Biochemist: This site on an anti-sigma factor antagonist from Bacteroidota mixes greasy leucines and isoleucines with serine, asparagine and lysine, mostly on helices. How can an antibody Fv cover the hydrocarbon without stranding the polar groups?

Target: MEFTYKIEEKKDYCVLHFSGNLIEKSQALEMFDRFEELLNKDCKKFVIDMAGFKYMNSTGLNTLITILTKARKSGGEAIIASVPDNIKSLMLITKLNNIFTIAGNESEAEKLFLKEA

Starting Fv: VH: QVQLVQSGAEVKKPGSSVKVSCKASGGSSFPYPIGWVRQAPGQGLEWVGSVFRFFDEINYARKFQGRVTITADKSSNIAYMELTSLRFEDTAVYYCARRSEDLEGEANWHSLHLLDVWGQGTTVTVSS VL: QSALTQPPSASGSPGQSVTISCTGTYNDVVNIDHVSWYQQHAGKVPKLMIFEVSKRPSGVPDRFSGSKSGNTASLTVSGLQAEDEADYYCSSYDDSLNKWVFGGGTKLTVL

The two are predicted to dock like this:
């Protein structure tokens, strides 16, 4: 049930693979440090892959929004892939999807980034 | 446009309880937190608690812990705040508030919690 | 005492500018980066005037502006008008504790 992550650096974008439960900000502190490092290395295109993700509370959603906002503020782009249906529904109802791109999976996210090229 | 309509004024004796309702109309009610704020005569705004029905999360100000119960029914557009063991100092106007669907801004957490639509207030008077 | 401190009163003459301060008294508890400001006329419900330090909801005149410096947020009302006479509250949402914090309020008088 512990939050874990894995970073996969690809030629044209980076992927953050999230797994487990995200319910406290402290669970993501190391991940934030690694994310900042990727931003400093000129990675500007990110996929947040939630296929292994199980549960988030309101704090977990806040953490996800913080990541996406940071990517945008640094001049980058972020796509959320494989978001749980209930979280996707919340994003649609509150119009958070108007600010962030949602893809069905990582492959779809890659196609969206390639279409911009 | 969402509007919040609250139940009417109440006069209560010390030691009793009050339950205030807050009905949302003209928009989705459950995807935004609903906050409860009170204001005693001549005093400032004081947060009582909130409910984020989407996550089934309820938070109370420490001062009210143990005396307040906040609920929101997903099947209706009504939220409730019940305050028990009433004291004279609980005399106040009680407001419900939440974010409007029209408020535009950057995607961040704090903007989901904004209180820009307010109910008309419910005056609760505690007297013997 | 509130974790957000405001002066109890402020005043100005029509056409002038007035600045109301909001200072965090517990720096590690209150995030000034996400301050909101509310206007409340006597007997009326509060109205959101500023959010996210400096953003105005639709319909709020641009003579209302917000800023921050250090641990202090500021609401500035320029071109002061009689209808600006009201109580003003700063507020912040503490996302660690999932609670709202309100300042004690400032009564703005237009002379």
């Amino acid at each position: 049930m512990e939050f874990t992550y894995k970073i996969e650096e690809k030629k044209d974008y980076c992927v953050l693979h999230f797994s487990g439960n995200l319910i406290e900000k402290s669970q993501a502190l190391e991940m934030f440090d690694r994310f900042e490092e990727l931003l400093n290395k000129d990675c500007k295109k990110f996929v947040i892959d939630m296929a292994g993700f199980k549960y988030m509370n309101s704090t977990g959603l806040n953490t996800l929004i913080t990541i996406l906002t940071k990517a945008r503020k640094s001049g980058g782009e972020a796509i959320i892939a494989s978001v749980p249906d209930n979280i996707k529904s919340l994003m649609l109802i509150t119009k958070l999807n108007n600010i962030f791109t949602i893809a069905g999976n990582e492959s779809e996210a890659e196609k969206l980034f390639l279409k911009e090229a | 446009q969402v509007q919040l309509v609250q139940s009417g004024a109440e006069v209560k004796k010390p030691g009793s309880s009050v339950k205030v309702s807050c009905k949302a109309s003209g928009g989705s009610s459950f995807p935004y937190p609903i906050g409860w704020v009170r204001q005693a005569p001549g005093q400032g705004l004081e947060w009582v608690g909130s409910v984020f029905r989407f996550f089934d999360e309820i938070n109370y100000a420490r001062k009210f812990q143990g005396r307040v119960t906040i609920t929101a029914d997903k099947s209706s557009n009504i939220a409730y705040m019940e305050l028990t063991s009433l004291r004279f100092e609980d005399t106040a106007v009680y407001y419900c508030a939440r974010r409007s669907e029209d408020l535009e801004g950057e995607a961040n957490w704090h903007s989901l919690h904004l209180l820009d639509v307010w109910g008309q207030g419910t005056t609760v008077t505690v007297s013997s | 005492q509130s974790a957000l401190t405001q002066p109890p009163s402020a005043s100005g003459s029509p056409g002038q500018s007035v600045t109301i301060s909001c200072t965090g008294t517990y720096n590690d508890v209150v995030n000034i980066d996400h301050v909101s400001w509310y206007q409340q006329h006597a007997g009326k419900v509060p109205k959101l005037m500023i959010f996210e330090v400096s953003k105005r909801p639709s319909g709020v005149p641009d003579r209302f502006s917000g800023s921050k410096s250090g641990n202090t947020a500021s609401l500035t009302v320029s071109g002061l008008q009689a209808e600006d006479e009201a109580d003003y509250y700063c507020s912040s949402y503490d996302d660690s504790l999932n609670k709202w914090v309100f300042g004690g309020g400032t009564k703005l008088t237009v002379l």

Structural biologist: We can compare swaps, numbering sequentially along each chain. All structures and binding effects here are computed, not measured.

Biochemist: Take heavy-chain Trp109Phe, in CDR-H3. The tryptophan rests against target Ser58, Leu61 and Asn62.

Structural biologist: It is predicted to strengthen binding and becomes the baseline. Phenylalanine keeps those neighbors and adds target Ile65, although heavy-chain Ala107 leaves target Ile99. The smaller ring may fit this helix better.

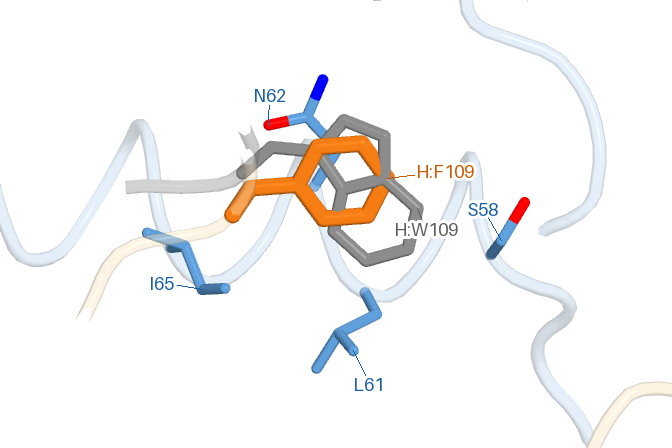
Heavy-chain Trp109Phe beside target Ser58, Leu61, Asn62 and Ile65, with the old side chain gray, the new orange and the target blue. Each close-up shows one of several predicted models, with close polar atoms joined by dashes; the text counts only contacts that most of the models share.

Biochemist: What about heavy-chain Phe30Tyr, at a CDR-H1 position with no persistent target contact?

Structural biologist: It is computed to be neutral, so the baseline stays. Tyrosine makes no lasting contact either, and its hydroxyl presumably finds no partner on the target.

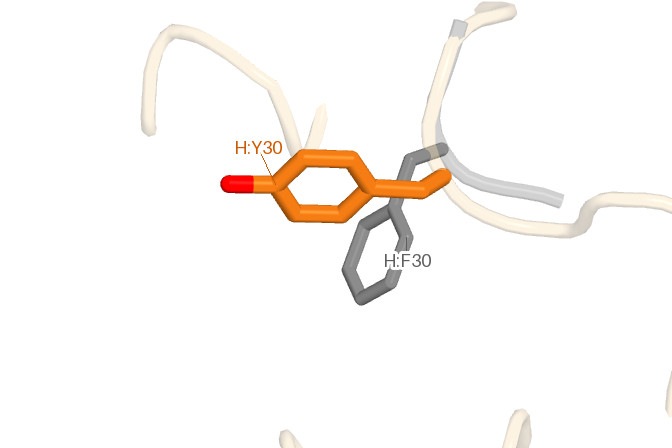
Heavy-chain Phe30Tyr, with no target residue near enough to draw.

Biochemist: And heavy-chain Phe55Val? That CDR-H2 ring lies against target Met56, Asn57, Ser58, Leu61 and Leu90.

Structural biologist: A large predicted loss. The variant cannot be placed reliably, so its contacts are unknown. Valine is probably too short to span that patch.

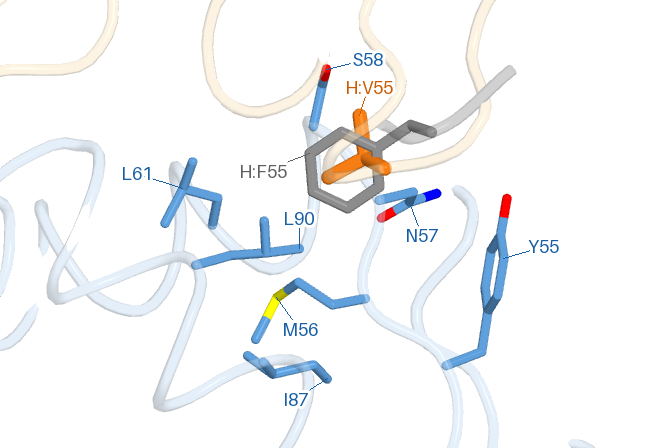
Heavy-chain Phe55Val with target Met56, Asn57, Ser58, Leu61 and Leu90.

Biochemist: Neither original residue in heavy-chain Ser28Asn+Gly105Pro steadily touches the target. What happens?

Structural biologist: The pair is computed to be favorable and is carried forward. Heavy-chain Asn28 meets target Ile93, Pro105 meets target Lys95 and Ile99, and Ala107 gains a backbone hydrogen bond to target Thr69, while some hydrophobic contacts elsewhere lapse. Proline may stiffen CDR-H3, but neither swap can be credited alone.

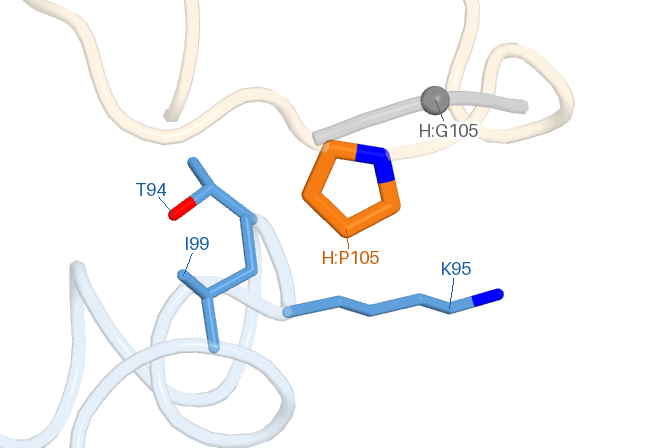
Heavy-chain Gly105Pro near target Thr94, Lys95 and Ile99, with the old binder laid onto the new pose.

Biochemist: Heavy-chain Phe54 touches target Asn86 and Leu90. How does Phe54Arg fare?

Structural biologist: It is predicted to be severely damaging, and no dependable binding mode emerges. A charged group is likely a poor cover for the target's leucine.

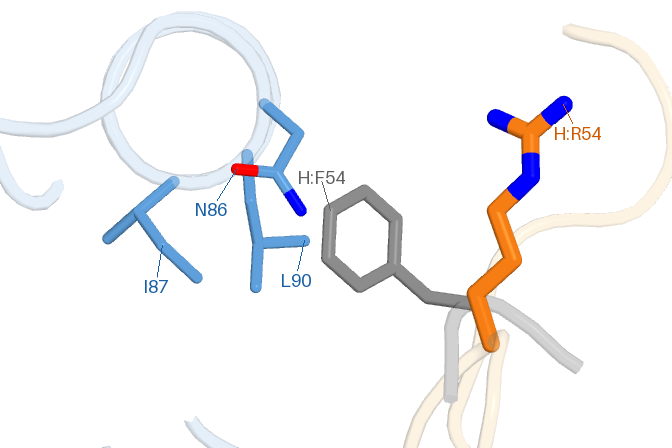
Heavy-chain Phe54Arg laid onto the earlier design's pose, near target Asn86, Ile87 and Leu90.

Biochemist: Consider heavy-chain Phe55His. The phenylalanine now contacts target Asn57, Ser58, Leu61, Ile87 and Leu90.

Structural biologist: Binding is predicted to weaken sharply, and the variant's position is uncertain. Histidine is flat but smaller and more polar, which probably suits those aliphatic neighbors badly.

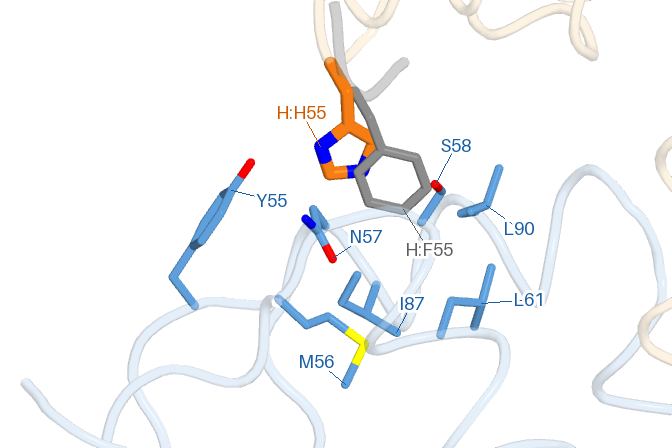
Heavy-chain Phe55His laid onto the earlier design's pose, near target Asn57, Ser58, Leu61, Ile87 and Leu90.

Biochemist: What of heavy-chain Tyr32Asn, where the CDR-H1 tyrosine leans on target Thr94?

Structural biologist: That is computed to be unfavorable. Asparagine only grazes Thr94, and heavy-chain Pro105 leaves target Ile99. Heavy-chain Glu101 gains a backbone hydrogen bond to target Lys95, and heavy-chain Leu112 reaches target Leu96, but these apparently cannot replace the ring's coverage.

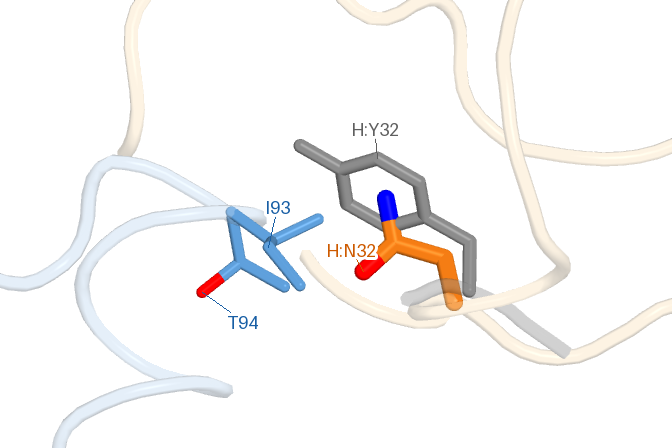
Heavy-chain Tyr32Asn beside target Ile93 and Thr94.

Biochemist: In heavy-chain Glu101Pro+Phe109Glu, the original glutamate brushes target Lys95, and the phenylalanine touches target Ser58, Asn62 and Ile65.

Structural biologist: Together they give a predicted loss. Pro101 still only brushes Lys95, while Glu109 retains just Asn62. Heavy-chain Pro31 picks up target Thr94, but light-chain Asp95 loses its hydrogen bond to target Asn62. Trading a ring for a charge may be costly, though the proline could contribute.

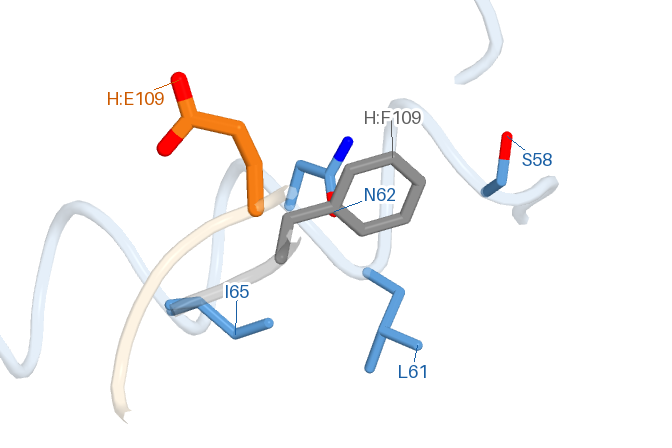
Heavy-chain Phe109Glu with target Ser58, Leu61, Asn62 and Ile65.

Biochemist: How about heavy-chain Phe54Pro + light-chain Ser96Thr? The ring meets target Asn86 and Leu90, and the CDR-L3 serine skims target Lys25.

Structural biologist: This variant is predicted to weaken binding. Pro54 sits by target Ile93 and Thr94 instead, and heavy-chain Pro31, Tyr32 and Phe55 each give up contact. Thr96 hydrogen-bonds to Lys25, and heavy-chain Glu101 forms a salt bridge with target Lys95. The polar additions seemingly fail to offset the disturbed packing, but the swaps are not separated.

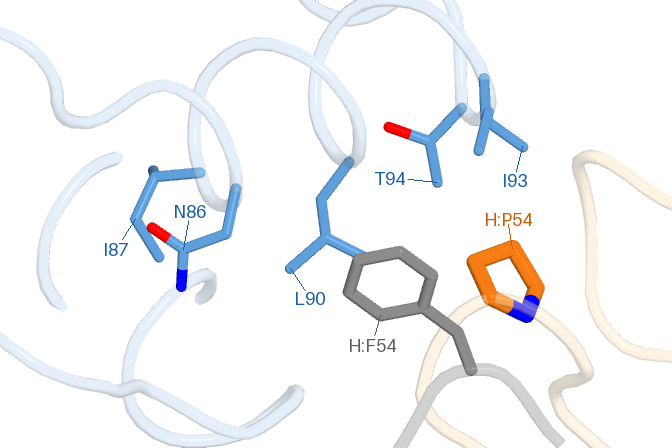
Heavy-chain Phe54Pro with target Asn86, Leu90, Ile93 and Thr94.

Biochemist: Heavy-chain Phe109Trp restores the starting residue, replacing the ring against target Ser58, Asn62 and Ile65.

Structural biologist: It is computed to be unfavorable. Tryptophan trades Ile65 for target Leu61, while heavy-chain Leu112 gains target Leu96. This agrees with the earlier comparison and suggests that reaching Ile65 matters more than bulk.

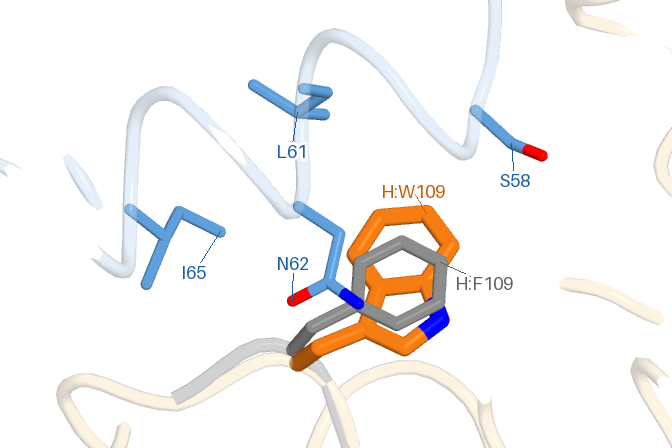
Heavy-chain Phe109Trp beside target Ser58, Leu61, Asn62 and Ile65.

Biochemist: And heavy-chain Ala107Lys? The alanine nestles against target Ile99 and Phe100, its backbone hydrogen-bonded to target Thr69.

Structural biologist: The swap is predicted to be damaging. Lysine keeps only a glancing contact with Ile99, the hydrogen bond goes, and heavy-chain Pro105 loses target Lys95 and Ile99. A long, charged side chain probably displaces this stretch of loop.

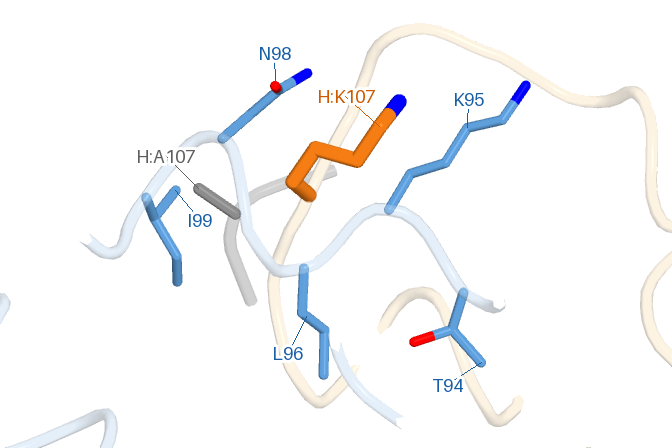
Heavy-chain Ala107Lys near target Lys95, Leu96 and Ile99, with the old binder laid onto the new pose.

Biochemist: What does heavy-chain Phe55Ile do, where the ring spans target Asn57, Ser58, Leu61, Ile87 and Leu90?

Structural biologist: It is computed to be strongly unfavorable. Isoleucine keeps Asn57 and Ser58 and makes a backbone hydrogen bond to target Tyr55, but misses both leucines and Ile87. Neighboring binder rings change partners too. Hydrophobicity without the ring's reach seems insufficient.

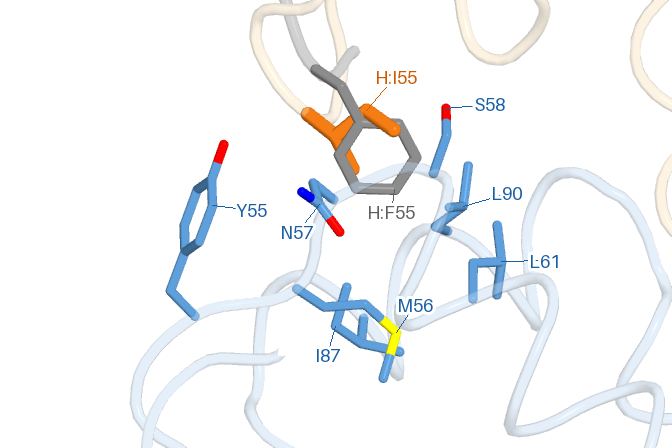
Heavy-chain Phe55Ile with target Tyr55, Asn57, Ser58, Leu61, Ile87 and Leu90.

Biochemist: Heavy-chain Phe52, also in CDR-H2, rests on target Ser58. What about Phe52Trp?

Structural biologist: A predicted gain, making this the baseline. Tryptophan touches the same serine, perhaps covering it more fully. Heavy-chain Leu112 adds target Leu96, but that also happens in variants that fare worse, so the contacts leave the gain unexplained.

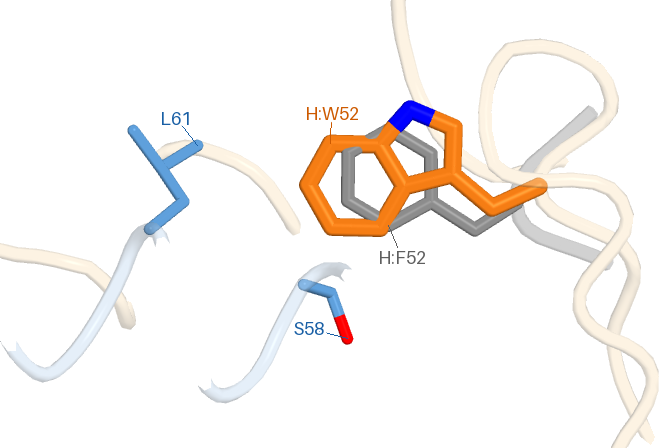
Heavy-chain Phe52Trp beside target Ser58 and Leu61.

Biochemist: Take heavy-chain Trp52Gln+Asn108Ile. The tryptophan covers target Ser58, and the asparagine just reaches target Ile65.

Structural biologist: The pair is predicted to weaken binding greatly. Gln52 has no stable contact. Ile108 finds target Leu96 and Ile99, but the heavy-chain Pro105, Ala107 and Leu112 links to target Lys95, Thr69 and Leu96, respectively, disappear. The missing ring, a shifted CDR-H3 or both could be responsible.

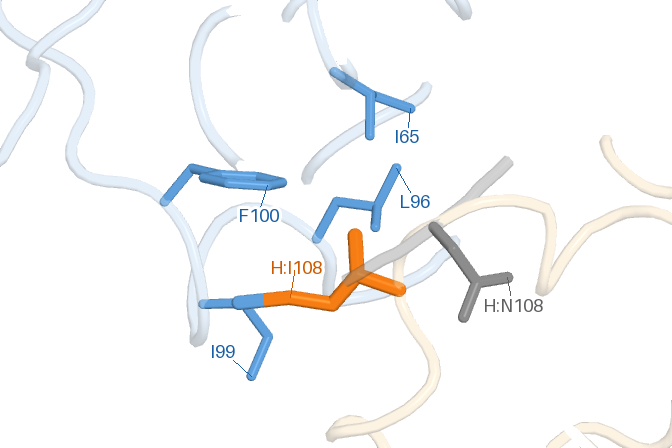
Heavy-chain Asn108Ile with target Ile65, Leu96, Ile99 and Phe100.

Biochemist: How does heavy-chain Phe54Val compare, replacing the ring against target Asn86 and Leu90?

Structural biologist: It gives a predicted loss. Valine holds Leu90 but not Asn86, and heavy-chain Phe55 loses target Ile87. Staying nonpolar may explain why the penalty is milder than arginine's.

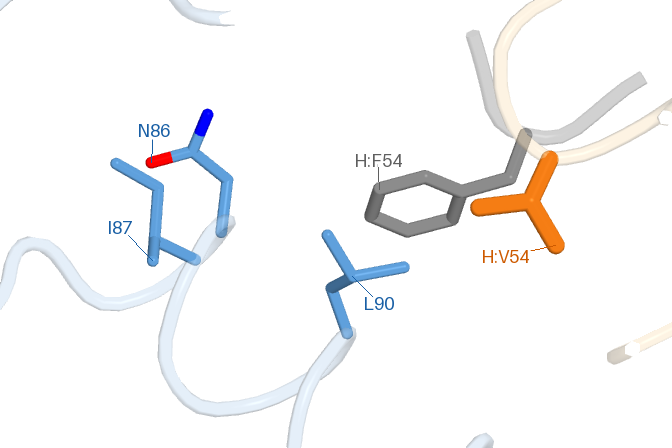
Heavy-chain Phe54Val near target Asn86, Ile87 and Leu90.

Biochemist: And heavy-chain Phe55Tyr, adding a hydroxyl to the ring among target Asn57, Ser58, Leu61, Ile87 and Leu90?

Structural biologist: That is predicted to be highly damaging. Tyrosine loses Leu61 and Ile87, and the salt bridge between light-chain Asp95 and target Lys25 breaks. The hydroxyl probably lacks room or a partner, shifting the fit.

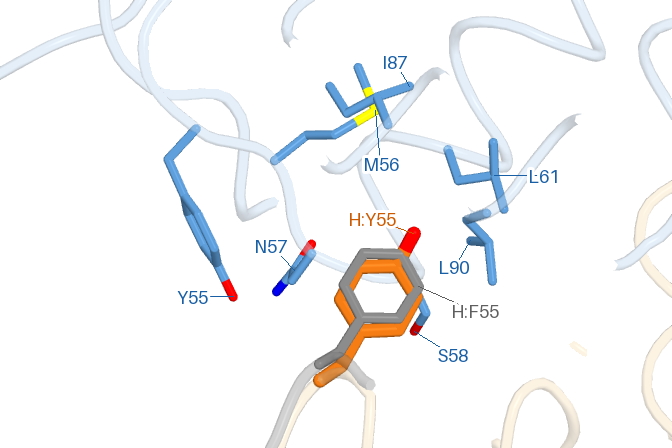
Heavy-chain Phe55Tyr with target Asn57, Ser58, Leu61, Ile87 and Leu90.

Biochemist: Which design comes out best overall?

Structural biologist: The one with heavy-chain Ser28Asn+Phe52Trp+Gly105Pro+Trp109Phe. It is predicted to bind far better than the start, with a confidently modelled interface.

Final Fv: VH: QVQLVQSGAEVKKPGSSVKVSCKASGGNSFPYPIGWVRQAPGQGLEWVGSVWRFFDEINYARKFQGRVTITADKSSNIAYMELTSLRFEDTAVYYCARRSEDLEPEANFHSLHLLDVWGQGTTVTVSS VL: QSALTQPPSASGSPGQSVTISCTGTYNDVVNIDHVSWYQQHAGKVPKLMIFEVSKRPSGVPDRFSGSKSGNTASLTVSGLQAEDEADYYCSSYDDSLNKWVFGGGTKLTVL

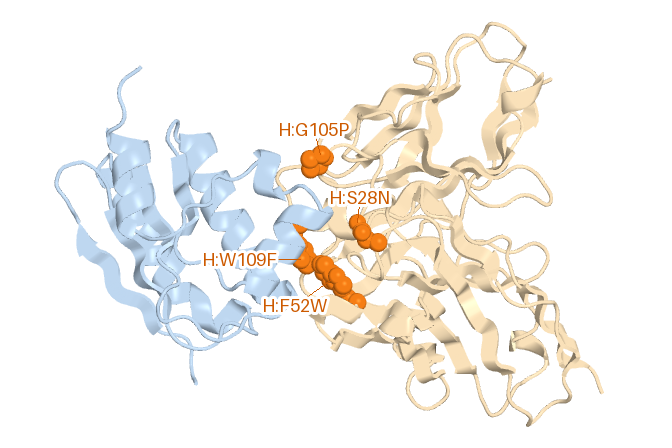
The final complex, target pale blue and binder pale orange, with side chains that differ from the start as orange spheres.

Biochemist: So what does this target want from a binder?

Structural biologist: The predictions favor well-fitted aromatic rings. Heavy-chain Phe55, against target Leu61, Ile87 and Leu90, is the most demanding: every replacement tried brings a large predicted loss. Also favored are heavy-chain Phe54 over target Asn86 and Leu90, Trp52 on target Ser58, Phe109 reaching target Ile65, and Tyr32 on target Thr94.

Small heavy-chain Ala107 suits the spot by target Thr69 and Phe100, while heavy-chain Asn28 and Pro105 are supported only as a pair. Polar anchors remain from heavy-chain Glu57 to target Ser58 and from light-chain Asp95 to target Lys25 and Asn62, though neither is tested by a swap. The predictions argue against charges at heavy-chain 54 or 107, shrinking the rings at 32, 54 or 55, and giving up hydrophobic packing for extra hydrogen bonds.